The target is a bacterial KTSC domain-containing protein.

Target sequence: MERSPVSSSNVESVGYDEDSETLEVEFKNGTLYQYFDVPQSAFNGLVNADSVGGYLAENIKGVYRYSRV

Starting nanobody sequence: EVQLLESGGGLVQAGDSLRLSCAASGRTSSIYLMGWFRQAPGKEREFVAAIEWGGGSTYYADSVKGRFTISRDNAKNTVYLQMNSLKPEDTAIYYCAAERADGPPGIDYSDEYAYWGQGTQVTVSS

Co-folded model of the target and the binder:
């Protein structure tokens, strides 16, 4: 999945696939996660947030099921 | 910015109990999850237990379920591991670890934990 860099202390890049509703998050330690059934509005919220890591922690992590890639 | 200090290790006999403590200091508001890993000589580091900093949900490795209990004291920023019915195979260095709130969501992957203590030795003789 193609990802775009973000400004964050712990998130390196994020990507989104509309067809599968899959959010992909690369962390600065090199780990890669996919979150499933993520609506486009949540992705838009993440990339437009004042704090990408904060949005991830409050609105993505613990809300959507995931898999480590 | 977060320091973890373990205590409570020692030498005990099989069947005994022991309680480990891990005191967190520094930017503890950045912690999502605190937990314990252990490493026996010649083996890879193994997940033992974890507790969510906010919600209090607990997680255990299958090998310790029913014998070990993880808990926390929010006032002291301290996590405890109560180890009951100890066996020789529990012998290891026990490490306290913490995950960042803005980090990966994994529970039992050691490479996702950002902060580590220096470890405390637990030895269980038969």
């Amino acid at each position: 999945m193609e990802r775009s860099p973000v400004s964050s202390s712990n998130v390196e890049s994020v990507g989104y696939d509309e067809d599968s509703e899959t959010l992909e998050v690369e962390f600065k330690n090199g780990t890669l996660y996919q979150y499933f059934d993520v609506p486009q509005s949540a992705f838009n919220g993440l990339v437009n947030a004042d704090s990408v890591g904060g949005y991830l922690a409050e609105n993505i992590k613990g809300v959507y099921r995931y898999s480590r890639v | 910015e977060v320091q973890l200090l373990e205590s409570g290790g020692g030498l005990v006999q099989a069947g005994d109990s022991l309680r480990l403590s891990c005191a967190a200091s520094g930017r503890t508001s950045s912690i999502y999850l605190m937990g314990w890993f252990r490493q026996a000589p010649g083996k890879e580091r193994e997940f033992v237990a974890a507790i969510e900093w906010g919600g209090g949900s607990t997680y255990y490795a299958d090998s310790v379920k029913g014998r070990f209990t993880i808990s926390r004291d929010n006032a002291k920023n301290t996590v405890y591991l109560q180890m009951n019915s100890l066996k020789p195979e529990d012998t290891a260095i026990y490490y306290c670890a913490a995950e960042r709130a803005d980090g990966p969501p994994g529970i039992d992957y050691s490479d996702e934990y950002a902060y580590w203590g220096q470890g405390t030795q637990v030895t269980v003789s038969s």

All structures and binding effects described here are predicted by computation, and none has been measured.

## Round 1: positions 102, 105 and 106

Asp102Phe, Pro105Ser and Gly106Thr, all in the binder's CDR3 (numbered sequentially along the chain), together rank far worse than the start, which remains the working design. Before the edits, Asp102 hydrogen-bonds to target Ser9 and Asn10, Pro105 nestles among target Tyr33, Tyr35, Lys61 and Tyr66, and Gly106 grazes target Tyr33. The variant cannot be placed reliably on the target. Losing a polar side chain and a ring that sits against aromatics could both hurt, but the effects cannot be separated.

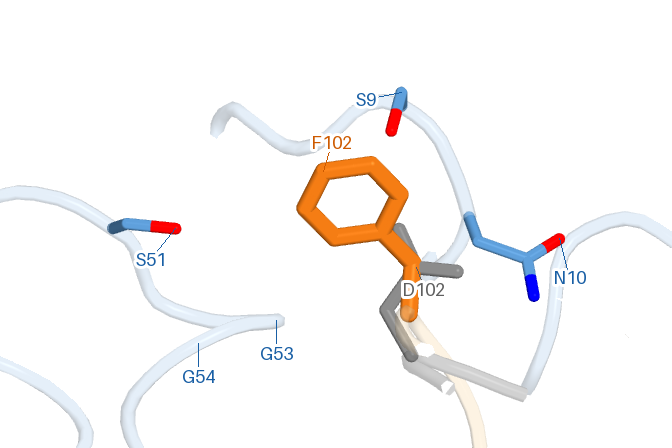
Asp102Phe is overlaid on the earlier pose, with the old side chain gray, the new one orange, and target residues including Ser9, Asn10 and Gly53 blue. Here and below, any dashes link polar atoms that lie close in one sampled model; the description keeps to bonds found in a majority of the models.

## Round 2: position 32

Tyr32Phe, in CDR1, ranks about level with the working design and is not kept. Either ring lies against target Lys61, which suggests that the hydroxyl adds little to this contact.

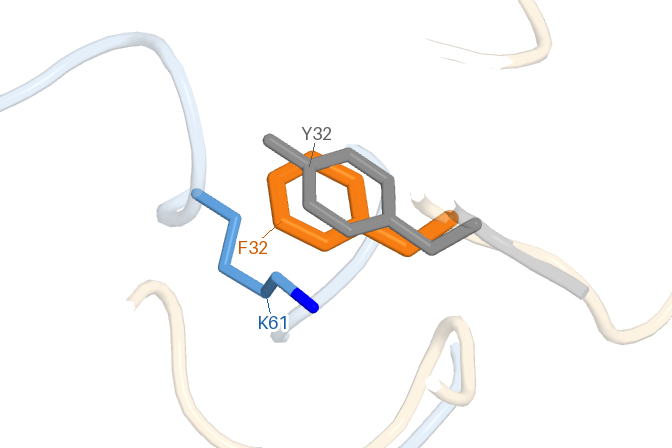
Tyr32Phe is shown beside target Lys61.

## Round 3: positions 55, 105 and 112

With Gly55Ser in CDR2 and Pro105Glu and Glu112Ala in CDR3, the variant comes out ahead in the prediction and becomes the working design. Glu105 keeps proline's packing against target Tyr35, Lys61 and Tyr66 and adds a hydrogen bond to Tyr35, while its backbone hydrogen bond moves from target Tyr66 to Tyr33. Glutamate plausibly suits this patch because its methylenes can rest against rings while its carboxylate accepts a hydrogen bond.

Ala112 gives up a salt bridge to target Arg68 and a hydrogen bond to target Tyr33, which it now only brushes. Position 55 has no lasting contact before or after. Elsewhere, binder Arg100 loses its hydrogen bond to target Ser9, and binder Asp102 trades its packing and backbone bond with target Asn10 for a side-chain hydrogen bond. No single edit can be credited with the gain.

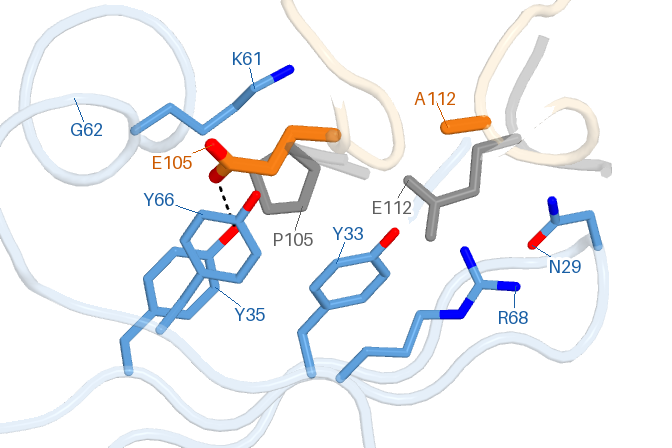
Pro105Glu and Glu112Ala appear with target residues including Tyr33, Tyr35, Tyr66 and Arg68.

## Round 4: positions 32 and 112

Pairing Tyr32Phe in CDR1 with Ala112Leu in CDR3 ranks far worse, and both are dropped. In the working design, Tyr32 leans on target Lys61 and Ala112 just reaches target Tyr33; the variant has no dependable binding mode. Since Tyr32Phe is neutral in the starting design, suspicion falls on leucine, whose branched, nonpolar side chain may fit poorly where glutamate and alanine are accepted.

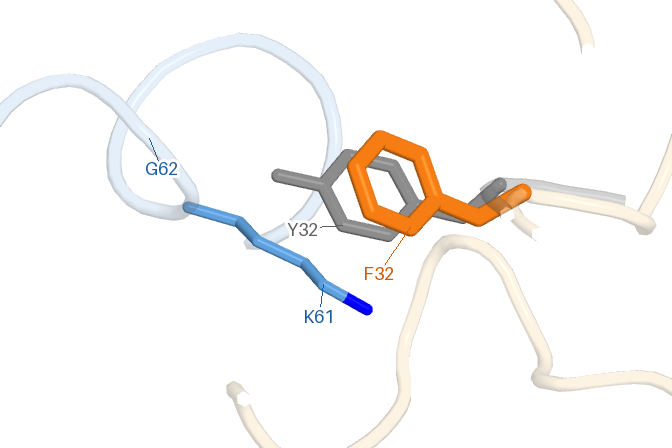
Tyr32Phe is drawn with target Lys61 and Gly62.

## Round 5: position 109

Tyr109Lys, in CDR3, comes out far behind and is discarded. Tyr109 rests against target Arg68, a pairing that suits an aromatic ring and a flat, cationic guanidinium group. Lysine removes the ring and brings a like charge, which may explain why the modelled complex becomes uncertain.

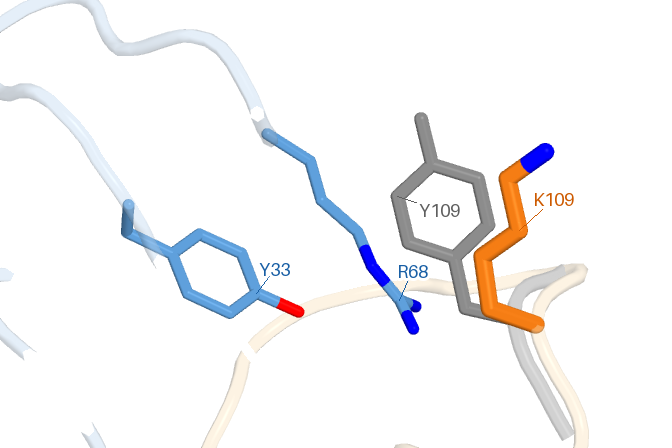
Tyr109Lys is shown near target Tyr33 and Arg68.

## Round 6: positions 105 and 109

The CDR3 edits Glu105Gly and Tyr109Phe rank far worse, leaving the working design unchanged. No trustworthy pose emerges. Glycine removes the side chain that bonds to target Tyr35 and may loosen the loop, whereas phenylalanine retains a ring for target Arg68. The glycine looks the likelier cause, though neither edit is tested alone.

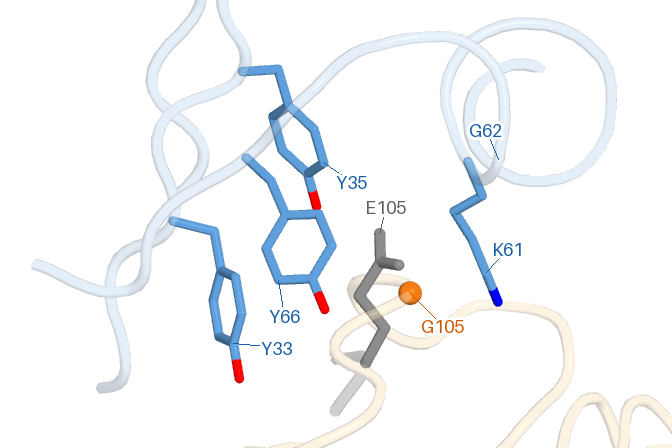
Glu105Gly appears among target Tyr33, Tyr35, Lys61, Gly62 and Tyr66.

## Round 7: position 107

Ile107Pro, in CDR3, ranks better and is carried forward. Isoleucine has no consistent contact with the target, and proline only skims target Tyr66. So light a touch hardly explains the gain; proline may instead restrict the backbone to a shape that suits the interface.

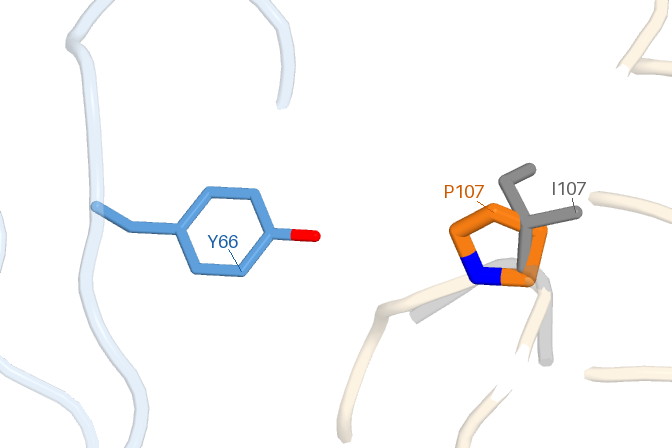
Ile107Pro is shown with target Tyr66.

## Round 8: positions 32 and 108

Tyr32Trp in CDR1 and Asp108His in CDR3 come out ahead, and both join the working design. Trp32 keeps the contact with target Lys61 and extends it to target Gly62, as a broader ring might be expected to. Position 108 does not engage the target steadily in either form. The added packing is a plausible reason for the gain, but removing the charge at 108 could also contribute.

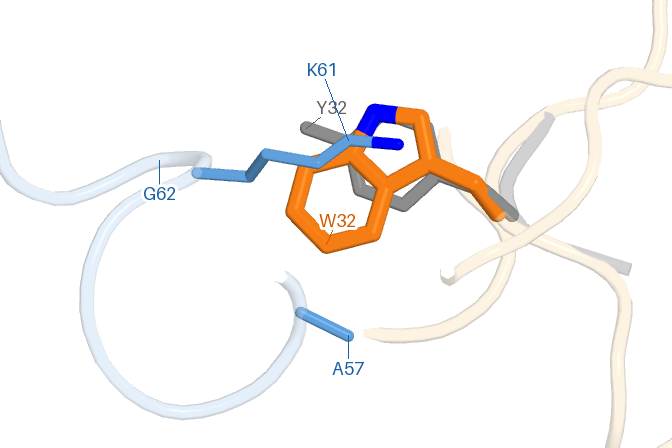
Tyr32Trp is drawn beside target Ala57, Lys61 and Gly62.

## Round 9: positions 103, 105 and 109

A variant with Gly103Ala, Glu105Pro and Tyr109His in CDR3 ranks far worse and is set aside. The edits affect Gly103's backbone bond to target Lys61, Glu105's bonds to target Tyr33 and Tyr35, and Tyr109's contact with target Arg68. The new pose is too uncertain to read. Proline at 105 is compatible with the starting interface, so it need not be the cause.

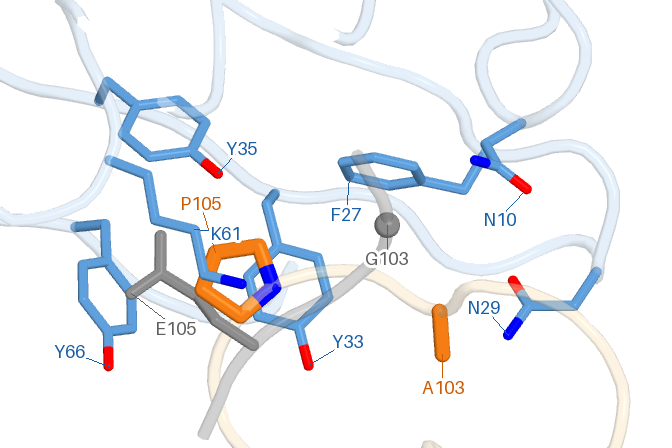
Glu105Pro and Gly103Ala appear with target residues including Tyr33, Tyr35 and Lys61.

## Round 10: positions 104 and 106

Pro104Leu and Gly106Tyr, both in CDR3, put the variant far behind, and neither is kept. Pro104 sits against target Phe27 and Tyr33, while Gly106 lightly meets target Tyr66. With the larger side chains, the prediction finds no convincing placement. Crowding or a change in loop shape could be responsible.

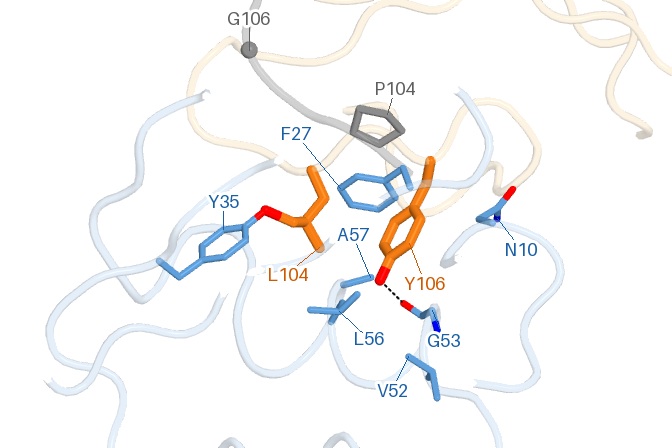
Pro104Leu and Gly106Tyr are shown with target residues including Phe27, Tyr35 and Leu56.

## Round 11: positions 32 and 103

Combining Trp32Tyr in CDR1 with Gly103Leu in CDR3 ranks far worse, so the working design stands. Trp32 covers target Lys61 and Gly62, and Gly103 makes a backbone bond to that lysine; the variant's contacts cannot be assigned. Tyrosine at 32 supports the interface in earlier designs, which points toward Leu103. A close backbone approach may leave little room for its side chain.

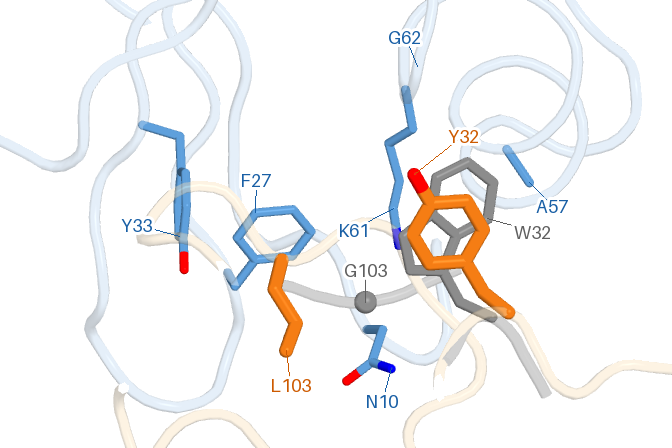
Gly103Leu and Trp32Tyr are overlaid on the earlier pose, with target residues including Phe27, Lys61 and Gly62.

## Round 12: positions 32, 101 and 105

Trp32Tyr in CDR1, with Ala101Pro and Glu105Pro in CDR3, comes out far behind and is not adopted. The complex is no longer well defined. The reversions remove the indole that reaches target Gly62 and the carboxylate that bonds to target Tyr35. Proline at 101 lacks an amide hydrogen and constrains the chain, so it may also disturb the backbone bond to target Lys61.

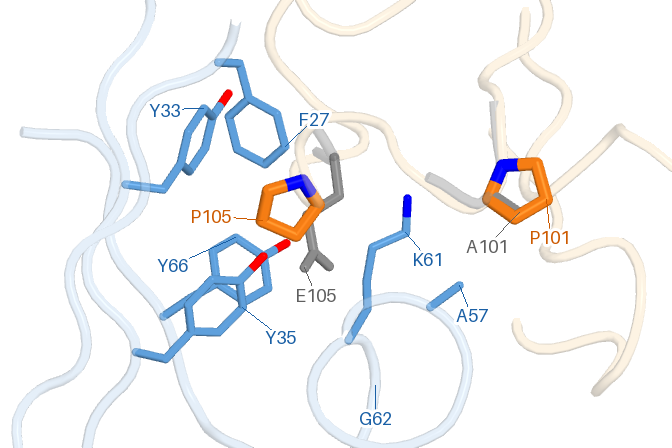
Glu105Pro and Ala101Pro are drawn with target residues including Tyr33, Tyr35, Lys61 and Tyr66.

## Round 13: positions 101 and 105

With Ala101Met and Glu105Ile in CDR3, the design ranks far worse, and the pair is dropped. Ala101 meets target Lys61 through a backbone bond, and Glu105 both packs and hydrogen-bonds among the target's tyrosines. Methionine adds bulk, and the beta-branched isoleucine has no polar group for target Tyr35. Without a reliable structure, either explanation stays open.

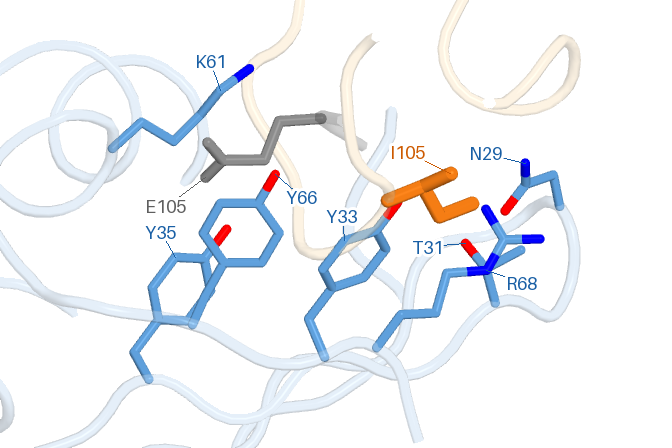
Glu105Ile is superimposed on the earlier pose, with target residues including Tyr33, Tyr35 and Tyr66.

## Round 14: position 52

Glu52Asn, in CDR2, ranks far worse and leaves the working design as it is. Glu52 makes no persistent contact with the target, yet the variant cannot be positioned with confidence. The contacts do not explain this result.

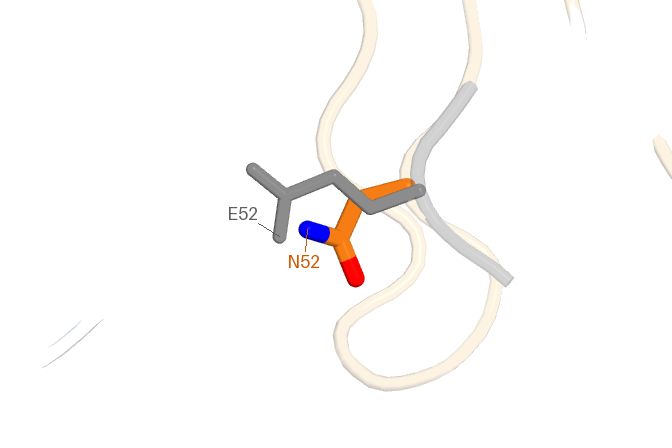
Glu52Asn is overlaid on the earlier pose, with no target residue near enough to draw.

## Round 15: positions 52 and 99

Glu52Asn in CDR2, now with Glu99Gln in CDR3, comes out ahead in the prediction, and both edits enter the working design. Neither position holds a contact with the target before or after. Glu99Gln is the only difference from round 14, so it turns the outcome around when Asn52 is present, although its effect alone is unknown. The two positions may be coupled within the binder, perhaps through charge or loop support.

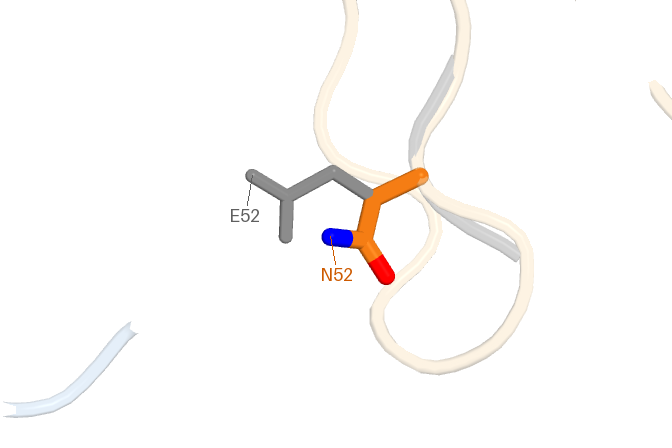
Glu52Asn is shown with no target residue close enough to appear.

## Round 16: positions 101 and 105

The CDR3 pair Ala101Glu and Glu105Met ranks far worse and is not kept. The variant lacks a credible pose. Methionine matches glutamate's length fairly well but is a poor substitute in the hydrogen bond to target Tyr35, while Glu101 adds size and charge where alanine makes a backbone bond to target Lys61. Either or both could account for the loss.

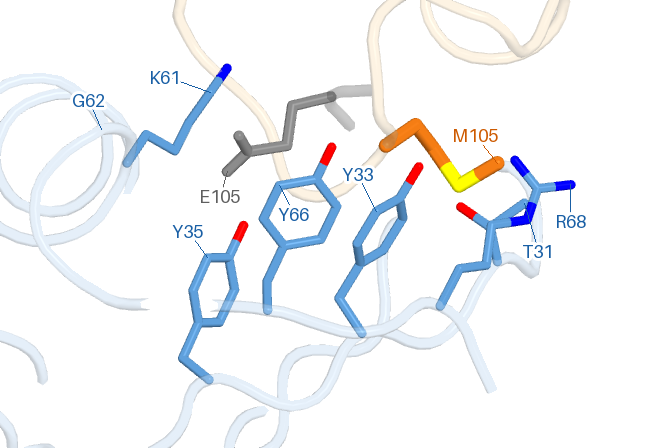
Glu105Met is superimposed on the earlier pose, with target residues including Tyr33, Tyr35, Lys61 and Tyr66.

## The final design

The best design is the one from round 15, which ranks far better than the start and has a confidently predicted interface. It carries Tyr32Trp, Glu52Asn, Gly55Ser, Glu99Gln, Pro105Glu, Ile107Pro, Asp108His and Glu112Ala.

Final sequence: EVQLLESGGGLVQAGDSLRLSCAASGRTSSIWLMGWFRQAPGKEREFVAAINWGSGSTYYADSVKGRFTISRDNAKNTVYLQMNSLKPEDTAIYYCAAQRADGPEGPHYSDAYAYWGQGTQVTVSS

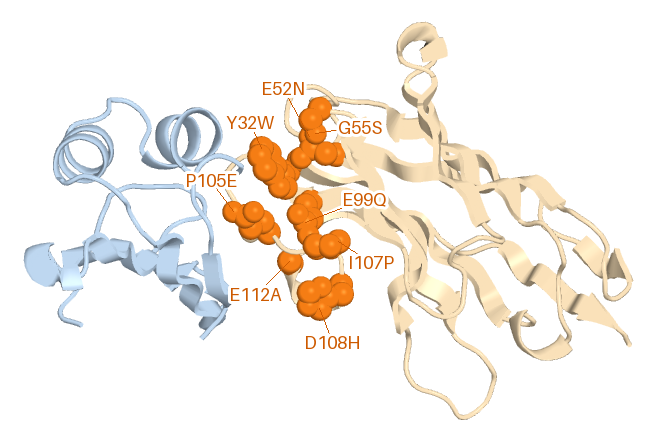
The final complex shows the target in pale blue and the binder in pale orange, with side chains that differ from the start as orange spheres.

## What this target wants from a binder

The predictions favor a CDR3 that lies close along the target and relies heavily on backbone hydrogen bonds. These link binder Arg100, Ala101 and Gly103 to target Lys61, binder Gly106 to target Tyr66, and binder Asp111 to target Asn29. Small residues at 101, 103 and 106 appear to suit this arrangement, and proline is preferred to isoleucine at 107.

Among the binder's side chains, the favored design has a polar Asp102 for target Asn10, a compact Pro104 against target Phe27 and Tyr33, and Glu105 to pack and hydrogen-bond at target Tyr35. An aromatic Tyr109 and an acidic Asp111 meet target Arg68, while the salt bridge from 112 appears dispensable. In CDR1, an aromatic ring at 32 covers target Lys61, with tryptophan also reaching Gly62.

The predictions argue most directly against lysine at 109 and against Asn52 without Gln99, a sign that binder positions outside the interface matter too. On the weaker evidence of combined edits, they also discourage enlarging 101, 103 or 106, replacing Asp102, Pro104 or Glu105, and placing leucine at 112.